Student: The target is a STAS/SEC14 domain-containing protein from Bacteroidota.

Target sequence: MDYSIKIDHDNKIIRYRHTGIIKKEDIGNAWESFLKMEEFTKSGYNLLSDYRNSTFDIGVKDVDSVSESMKSFKTFIEGKKQSLILDDGFSTAISVLFVDKVYKKTGFRVKVFSTEEAALRWLLG

Starting nanobody sequence: EVQLVESGGGLVQPGGSLRLSCAASGFDFSISSMSWVRQAPGKGLEWVATIDLFGTSKDYVDSVKGRFTISRDNAKKSLYLQMNSLRAEDTAVYYCAKTFRSGSSLDFEYRGQGTLVTVSS

The two are predicted to dock like this:
């Protein structure tokens, strides 16, 4: 399992990093972790998800299922932000699809970046 | 308080089918992984299947793969287990469980009272 979760209290963000092949199980595990963290659910922390050096093994139907299911916990995520840092064309395309679907369904704001600096600037701005 | 109520068990012949249901209340069902576990007479608890909060990741013990399907309906706060091609060895009390991953292990936070499945001629 090639991931880490770190809490950055100074910036009020949760830093998630995962490398390698990212499967739908990994997306579910990550979200279960975030939803158990009071920093995310109660204290308003946003998410910085670093997927550089990874490749998504996730299809369009998985994106549809995840975005639809997130309606069930809209109150935890509405108005919050997630930066996705990506360095792969397929993963970017899949993520852009997720961005549009999840915002419309839940108000959760997701944006894709190629650098950590840009991702942080958007989360903090 | 957390409540998990299983139903749908009964007596069935080998090769038959049953669909188990679990009604959940008292917790945020939609953000929880859920599992089916079972206990055969005189034996310990055996994990059967797990489904993640999104319903996209499903995992099964080898002995039931291809025969059992776990599913969930977050709007109805319900967990299901479709059991096909039932065998005598599937005879057990089946429990629905609220679950989470702790490192490389799967832990069960709560368990219902169960529903009995008997597969016999």
């Amino acid at each position: 399992m090639d991931y880490s979760i770190k809490i950055d209290h100074d910036n009020k963000i949760i830093r998630y990093r995962h490398t390698g092949i990212i499967k739908k199980e990994d997306i579910g595990n990550a979200w279960e972790s975030f939803l158990k963290m009071e920093e995310f659910t109660k204290s308003g922390y946003n998410l910085l998800s670093d997927y550089r050096n990874s490749t998504f093994d996730i299809g369009v139907k998985d994106v549809d299922s995840v975005s639809e299911s997130m309606k069930s916990f809209k109150t935890f995520i509405e108005g919050k932000k997630q930066s996705l840092i990506l360095d792969d064309g397929f993963s970017t395309a899949i993520s852009v699809l997720f961005v549009d679907k999840v915002y419309k369904k839940t108000g959760f704001r997701v944006k894709v970046f190629s650098t950590e600096e840009a991702a942080l600037r958007w989360l903090l701005g | 308080e957390v409540q998990l109520v299983e139903s749908g068990g009964g007596l069935v012949q080998p090769g038959g089918s049953l669909r188990l249901s679990c009604a959940a209340s008292g917790f945020d069902f939609s953000i929880s992984s859920m599992s089916w576990v079972r206990q055969a007479p005189g034996k310990g608890l055996e994990w059967v299947a797990t489904i993640d909060l999104f319903g996209t990741s499903k995992d099964y013990v080898d002995s039931v793969k291809g025969r059992f399907t776990i599913s969930r309906d977050n709007a109805k706060k319900s967990l299901y287990l479709q059991m096909n091609s039932l065998r005598a060895e599937d005879t057990a009390v089946y429990y629905c469980a609220k679950t989470f991953r702790s490192g490389s292990s799967l832990d069960f936070e709560y368990r219902g009272q169960g529903t009995l499945v008997t597969v016999s001629s």

Tutor: All structures and binding effects here are predictions, so experiments might show something different.

Student: The first candidate has T56Y in the binder's CDR2, numbering sequentially along each chain. What happens?

Tutor: Predicted binding is weaker, so the starting design remains the running best. T56 rests against the target's K24 and hydrogen-bonds to it through its own backbone. With tyrosine, the binder cannot be placed reliably. The large ring may fit poorly here, but that is an inference.

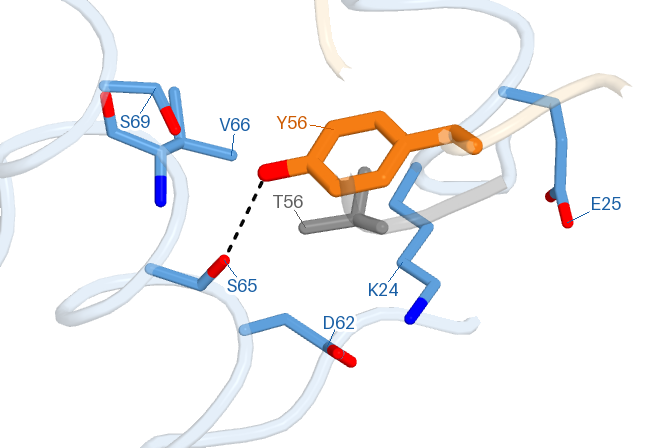
T56Y near target K24, D62 and V66, with the old side chain gray, the new one orange and target residues blue. The close-ups each come from a single predicted structure, whose polar contacts are dashed; only those that persist from model to model count as bonds in the text.

Student: What about D52E, also in CDR2?

Tutor: The modelled interaction gets much weaker, and D52 stays. Aspartate only grazes the target's K24, G28 and E32, and the glutamate version has no dependable binding geometry. Since the charge is unchanged, the extra length may be the problem.

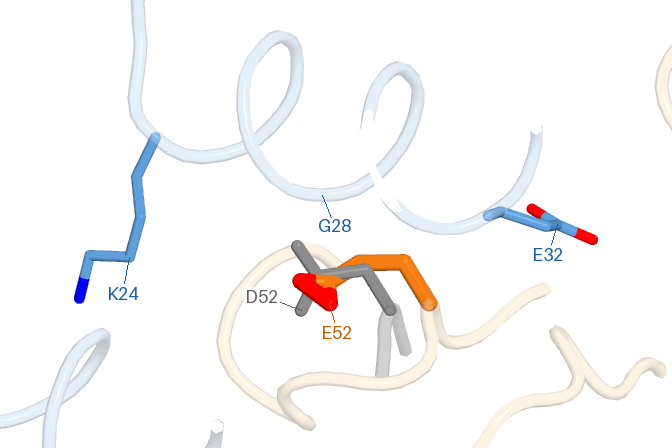
D52E beside target K24, G28 and E32.

Student: How does S30Q in CDR1 fare?

Tutor: Predicted binding is stronger, making this the running best. Serine touches the target's S72 and hydrogen-bonds to its backbone. Glutamine lacks that bond in this model but reaches both S72 and F73, while the binder's framework residue N74 gains a hydrogen bond to S72. The longer side chain plausibly helps by covering more of this helix.

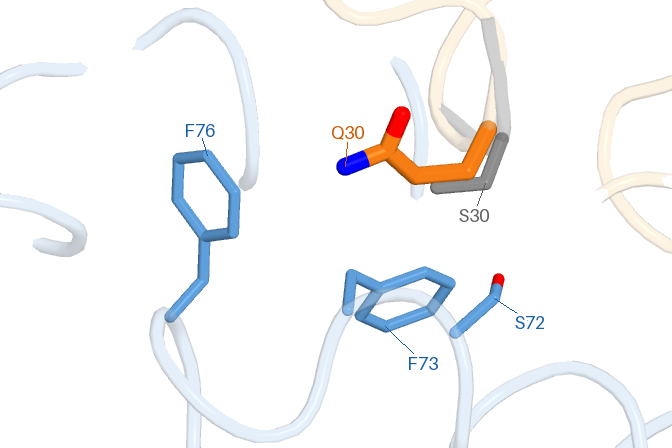
S30Q with target S72, F73 and F76.

Student: And Q30K together with D52K?

Tutor: That pair makes predicted binding far weaker, so neither is kept. Q30 lies against target S72 and F73, and D52 sits near target K24, but the lysines' contacts are uncertain. A positive charge at 52 might repel K24, though the two replacements cannot be judged separately.

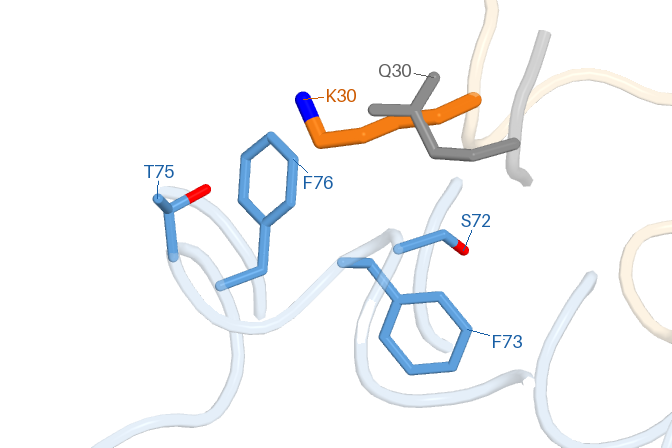
Q30K near target S72, F73 and F76.

Student: What do I31V and S33D do in CDR1?

Tutor: They weaken the modelled interaction greatly, and both are dropped. I31 makes hydrophobic contact with target L35 and F73, while S33 hydrogen-bonds to target E32 through backbone and side chain. No trustworthy arrangement emerges for this candidate. Valine offers less nonpolar surface and aspartate could repel E32, so either might contribute.

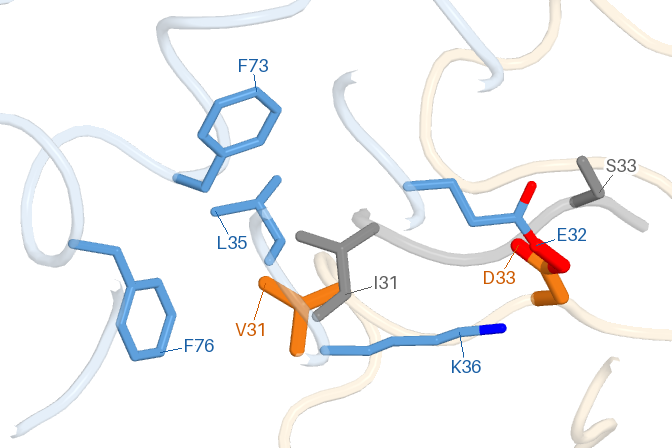
I31V and S33D with target E32, L35 and F73.

Student: What happens with T56I?

Tutor: The modelled interaction gets stronger, and T56I joins S30Q in the running best. Beforehand, threonine touches target S65 and bonds to K24 through its own backbone. Isoleucine instead nestles against K24, D62 and V66, and binder N74 gains a hydrogen bond to target S69. A compact hydrophobic group probably suits V66 and the carbon chain of K24, where tyrosine may be too bulky.

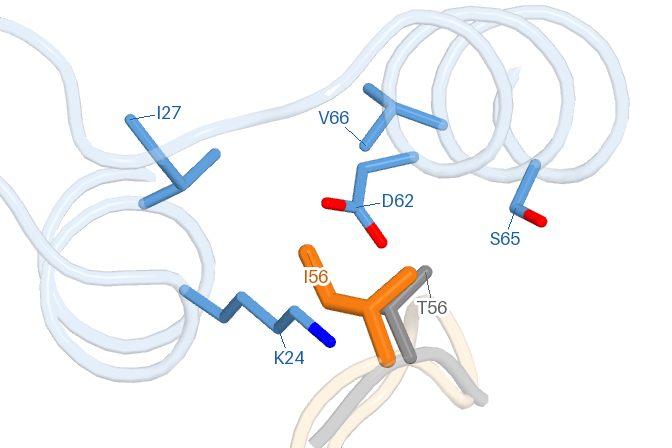
T56I among target K24, D62, S65 and V66.

Student: How about L53E in CDR2?

Tutor: Predicted binding is much weaker, so leucine stays. It contacts target G28, E32 and F73, and its backbone hydrogen-bonds to S69. Glutamate leaves the binder's placement unresolved. It would bring a negative charge beside E32 and remove a nonpolar partner for F73, both plausible costs.

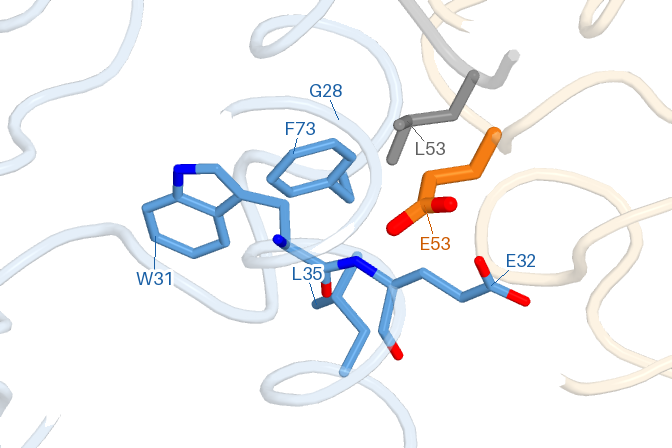
L53E near target G28, E32 and F73.

Student: Suppose D28S in CDR1 comes with L53F?

Tutor: The result is a far weaker modelled interaction, and neither carries forward. In the running best, D28 leans on target F76, and L53 lies against target G28, E32 and F73. The new contacts cannot be assigned reliably. Phenylalanine may crowd the leucine's space, but losing D28 could matter too.

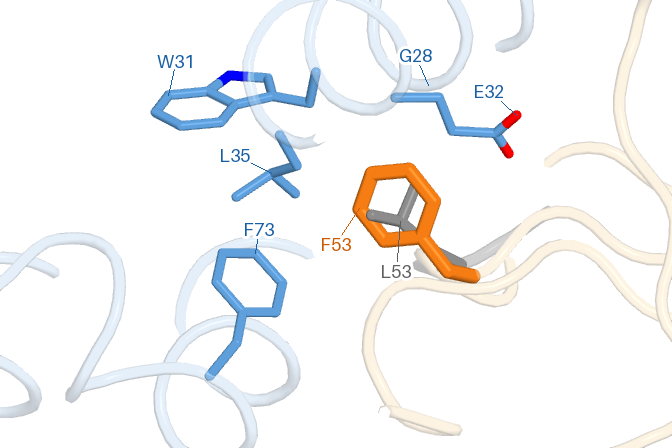
L53F laid onto the earlier design's pose, with target G28, E32 and F73.

Student: What does D52Q do?

Tutor: It weakens predicted binding sharply, so D52 is retained. No convincing complex is modelled, and aspartate's faint contacts with target K24, G28 and E32 do not explain such sensitivity. Glutamate, lysine and glutamine are all longer, so perhaps space is tight or aspartate supports the loop's shape.

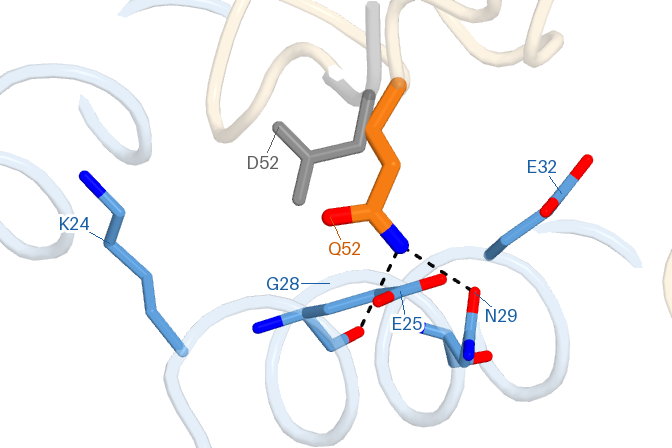
D52Q alongside target K24, G28 and E32.

Student: And F54Y in CDR2?

Tutor: The modelled interaction becomes much weaker, leaving the running best unchanged. F54 sits among the target's I27, G28, W31, V66, M70 and F73, a largely nonpolar pocket between helices. Tyrosine's position is uncertain, but its added hydroxyl might clash there or be buried without a hydrogen-bond partner.

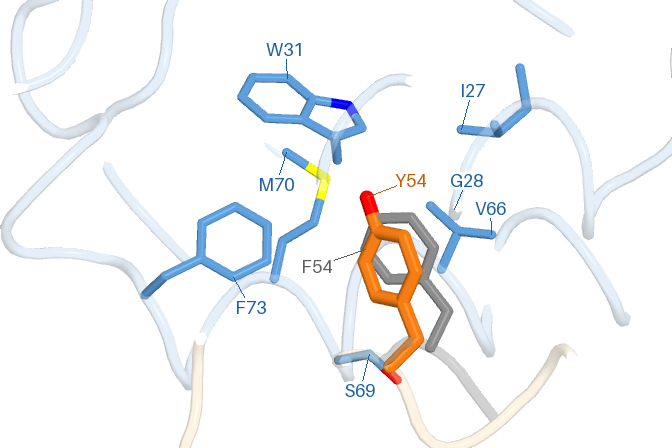
F54Y amid target I27, W31, V66, M70 and F73.

Student: What comes of S32N in CDR1 with S102R in CDR3?

Tutor: Predicted binding is stronger, and both enter the running best. Neither serine has a persistent target contact. Binder N32 only brushes target E32 and K36, and R102 has no lasting contact either. The contacts do not explain the gain, and neither replacement can be credited alone.

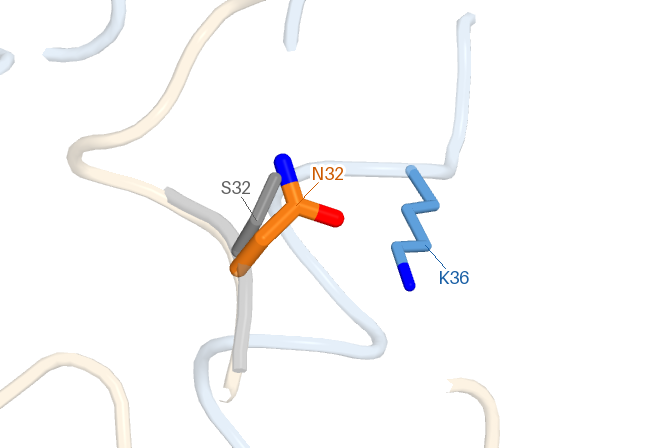
S32N beside target K36.

Student: How do Q30F and F54S fare together?

Tutor: Expected binding is far weaker, and both are discarded. In the running best, Q30 touches target S72 and F73 and now hydrogen-bonds to the S72 backbone, while F54 fills its pocket. This candidate has no reliable placement. Phenylalanine's side chain cannot make that bond, and serine would probably leave the pocket underfilled, but their effects are not separated.

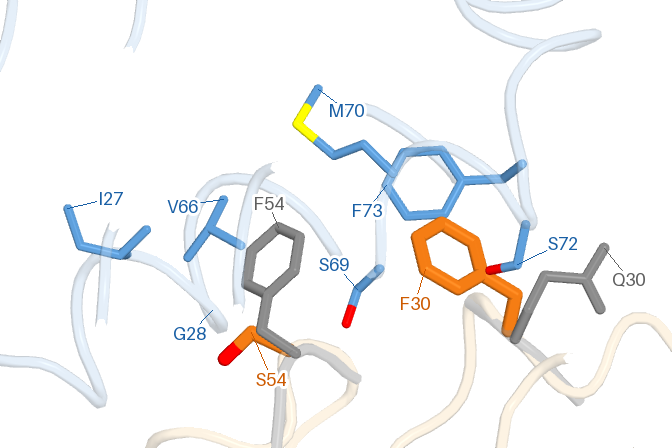
F54S and Q30F laid onto the earlier design's pose, with target I27, V66, S72 and F73.

Student: What about I56L?

Tutor: Predicted binding is essentially unchanged, and the running best keeps isoleucine. Leucine retains the contacts with target K24 and D62 but loses V66. That suggests a medium-sized aliphatic side chain matters more than touching V66 itself.

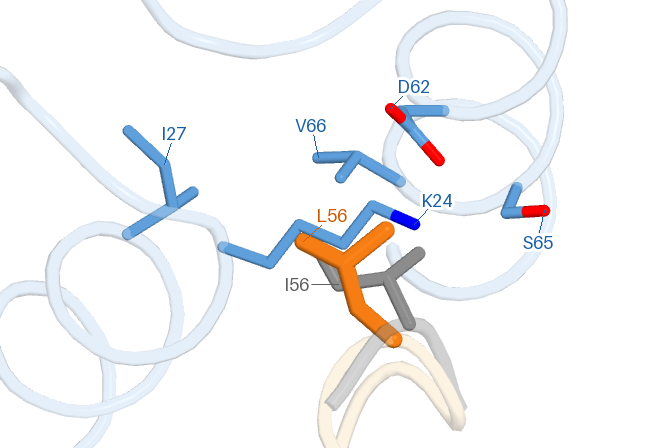
I56L with target K24, D62 and V66.

Student: What is the effect of F54N?

Tutor: The modelled interaction gets far weaker, so F54 remains. Its ring contacts target I27, G28, W31, V66 and F73, whereas asparagine gives no credible bound arrangement. A small polar amide is probably a poor match for this pocket, consistent with the tyrosine and serine candidates.

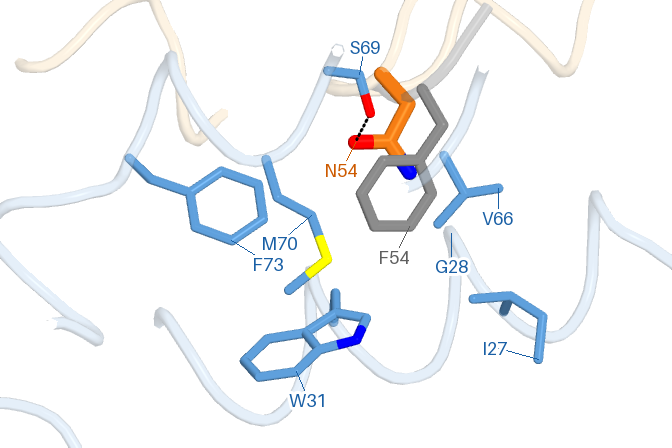
F54N among target I27, W31, V66 and F73.

Student: And L53N?

Tutor: Predicted binding is much weaker, and the replacement is not kept. Leucine touches target G28, E32 and F73. Asparagine keeps only G28, hydrogen-bonding to its backbone, and binder N32 gains a hydrogen bond to target K36. Meanwhile, binder D28 and I31 lose contact with target F76, and S33 loses its backbone bond to target E32. The new hydrogen bonds apparently cannot offset those losses.

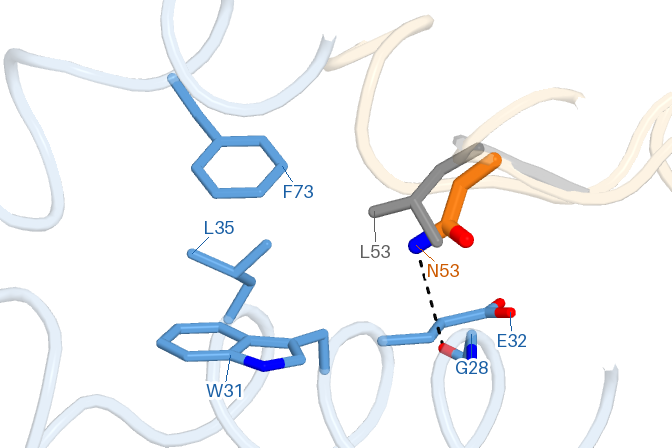
L53N near target G28, E32 and F73.

Student: Which design is best overall?

Tutor: The one carrying S30Q, S32N, T56I and S102R. Its predicted binding is much stronger than the starting design's, with moderate confidence in the modelled interface.

Final sequence: EVQLVESGGGLVQPGGSLRLSCAASGFDFQINSMSWVRQAPGKGLEWVATIDLFGISKDYVDSVKGRFTISRDNAKKSLYLQMNSLRAEDTAVYYCAKTFRRGSSLDFEYRGQGTLVTVSS

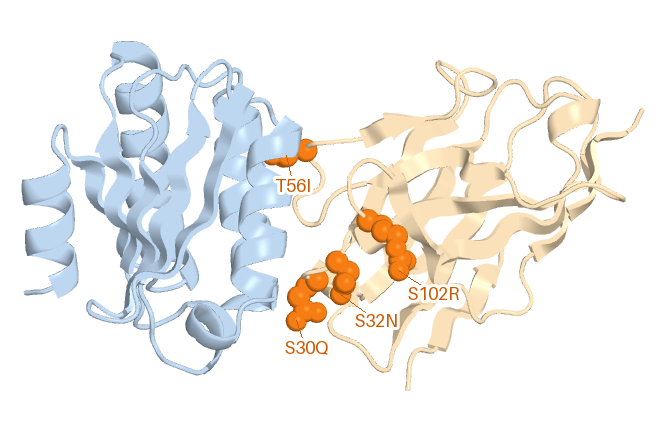
The final complex, with the target pale blue, the binder pale orange and the side chains changed by S30Q, S32N, T56I and S102R as orange spheres.

Student: So what does this target want from a binder?

Tutor: The predictions favor a hydrophobic centre on the binder: phenylalanine at 54 in the pocket between helices, leucine at 53 beside it, and I31 against target L35, F73 and F76. Position 56 does best with isoleucine or leucine, next to target K24 and D62.

Around that centre, they favor glutamine at 30, reaching target S72 and F73, and a short aspartate at 52. Binder S33, N74 and R101 supply hydrogen bonds to target E32, S72 and N29, respectively. Binder N32 and R102 are favored as a pair, for unclear reasons.

They argue against polar replacements at 53 or 54, even one added hydroxyl on F54, as well as longer side chains at 52 and tyrosine at 56. Aspartate at 33 and phenylalanine at 53 also look risky, though each appears only alongside another replacement.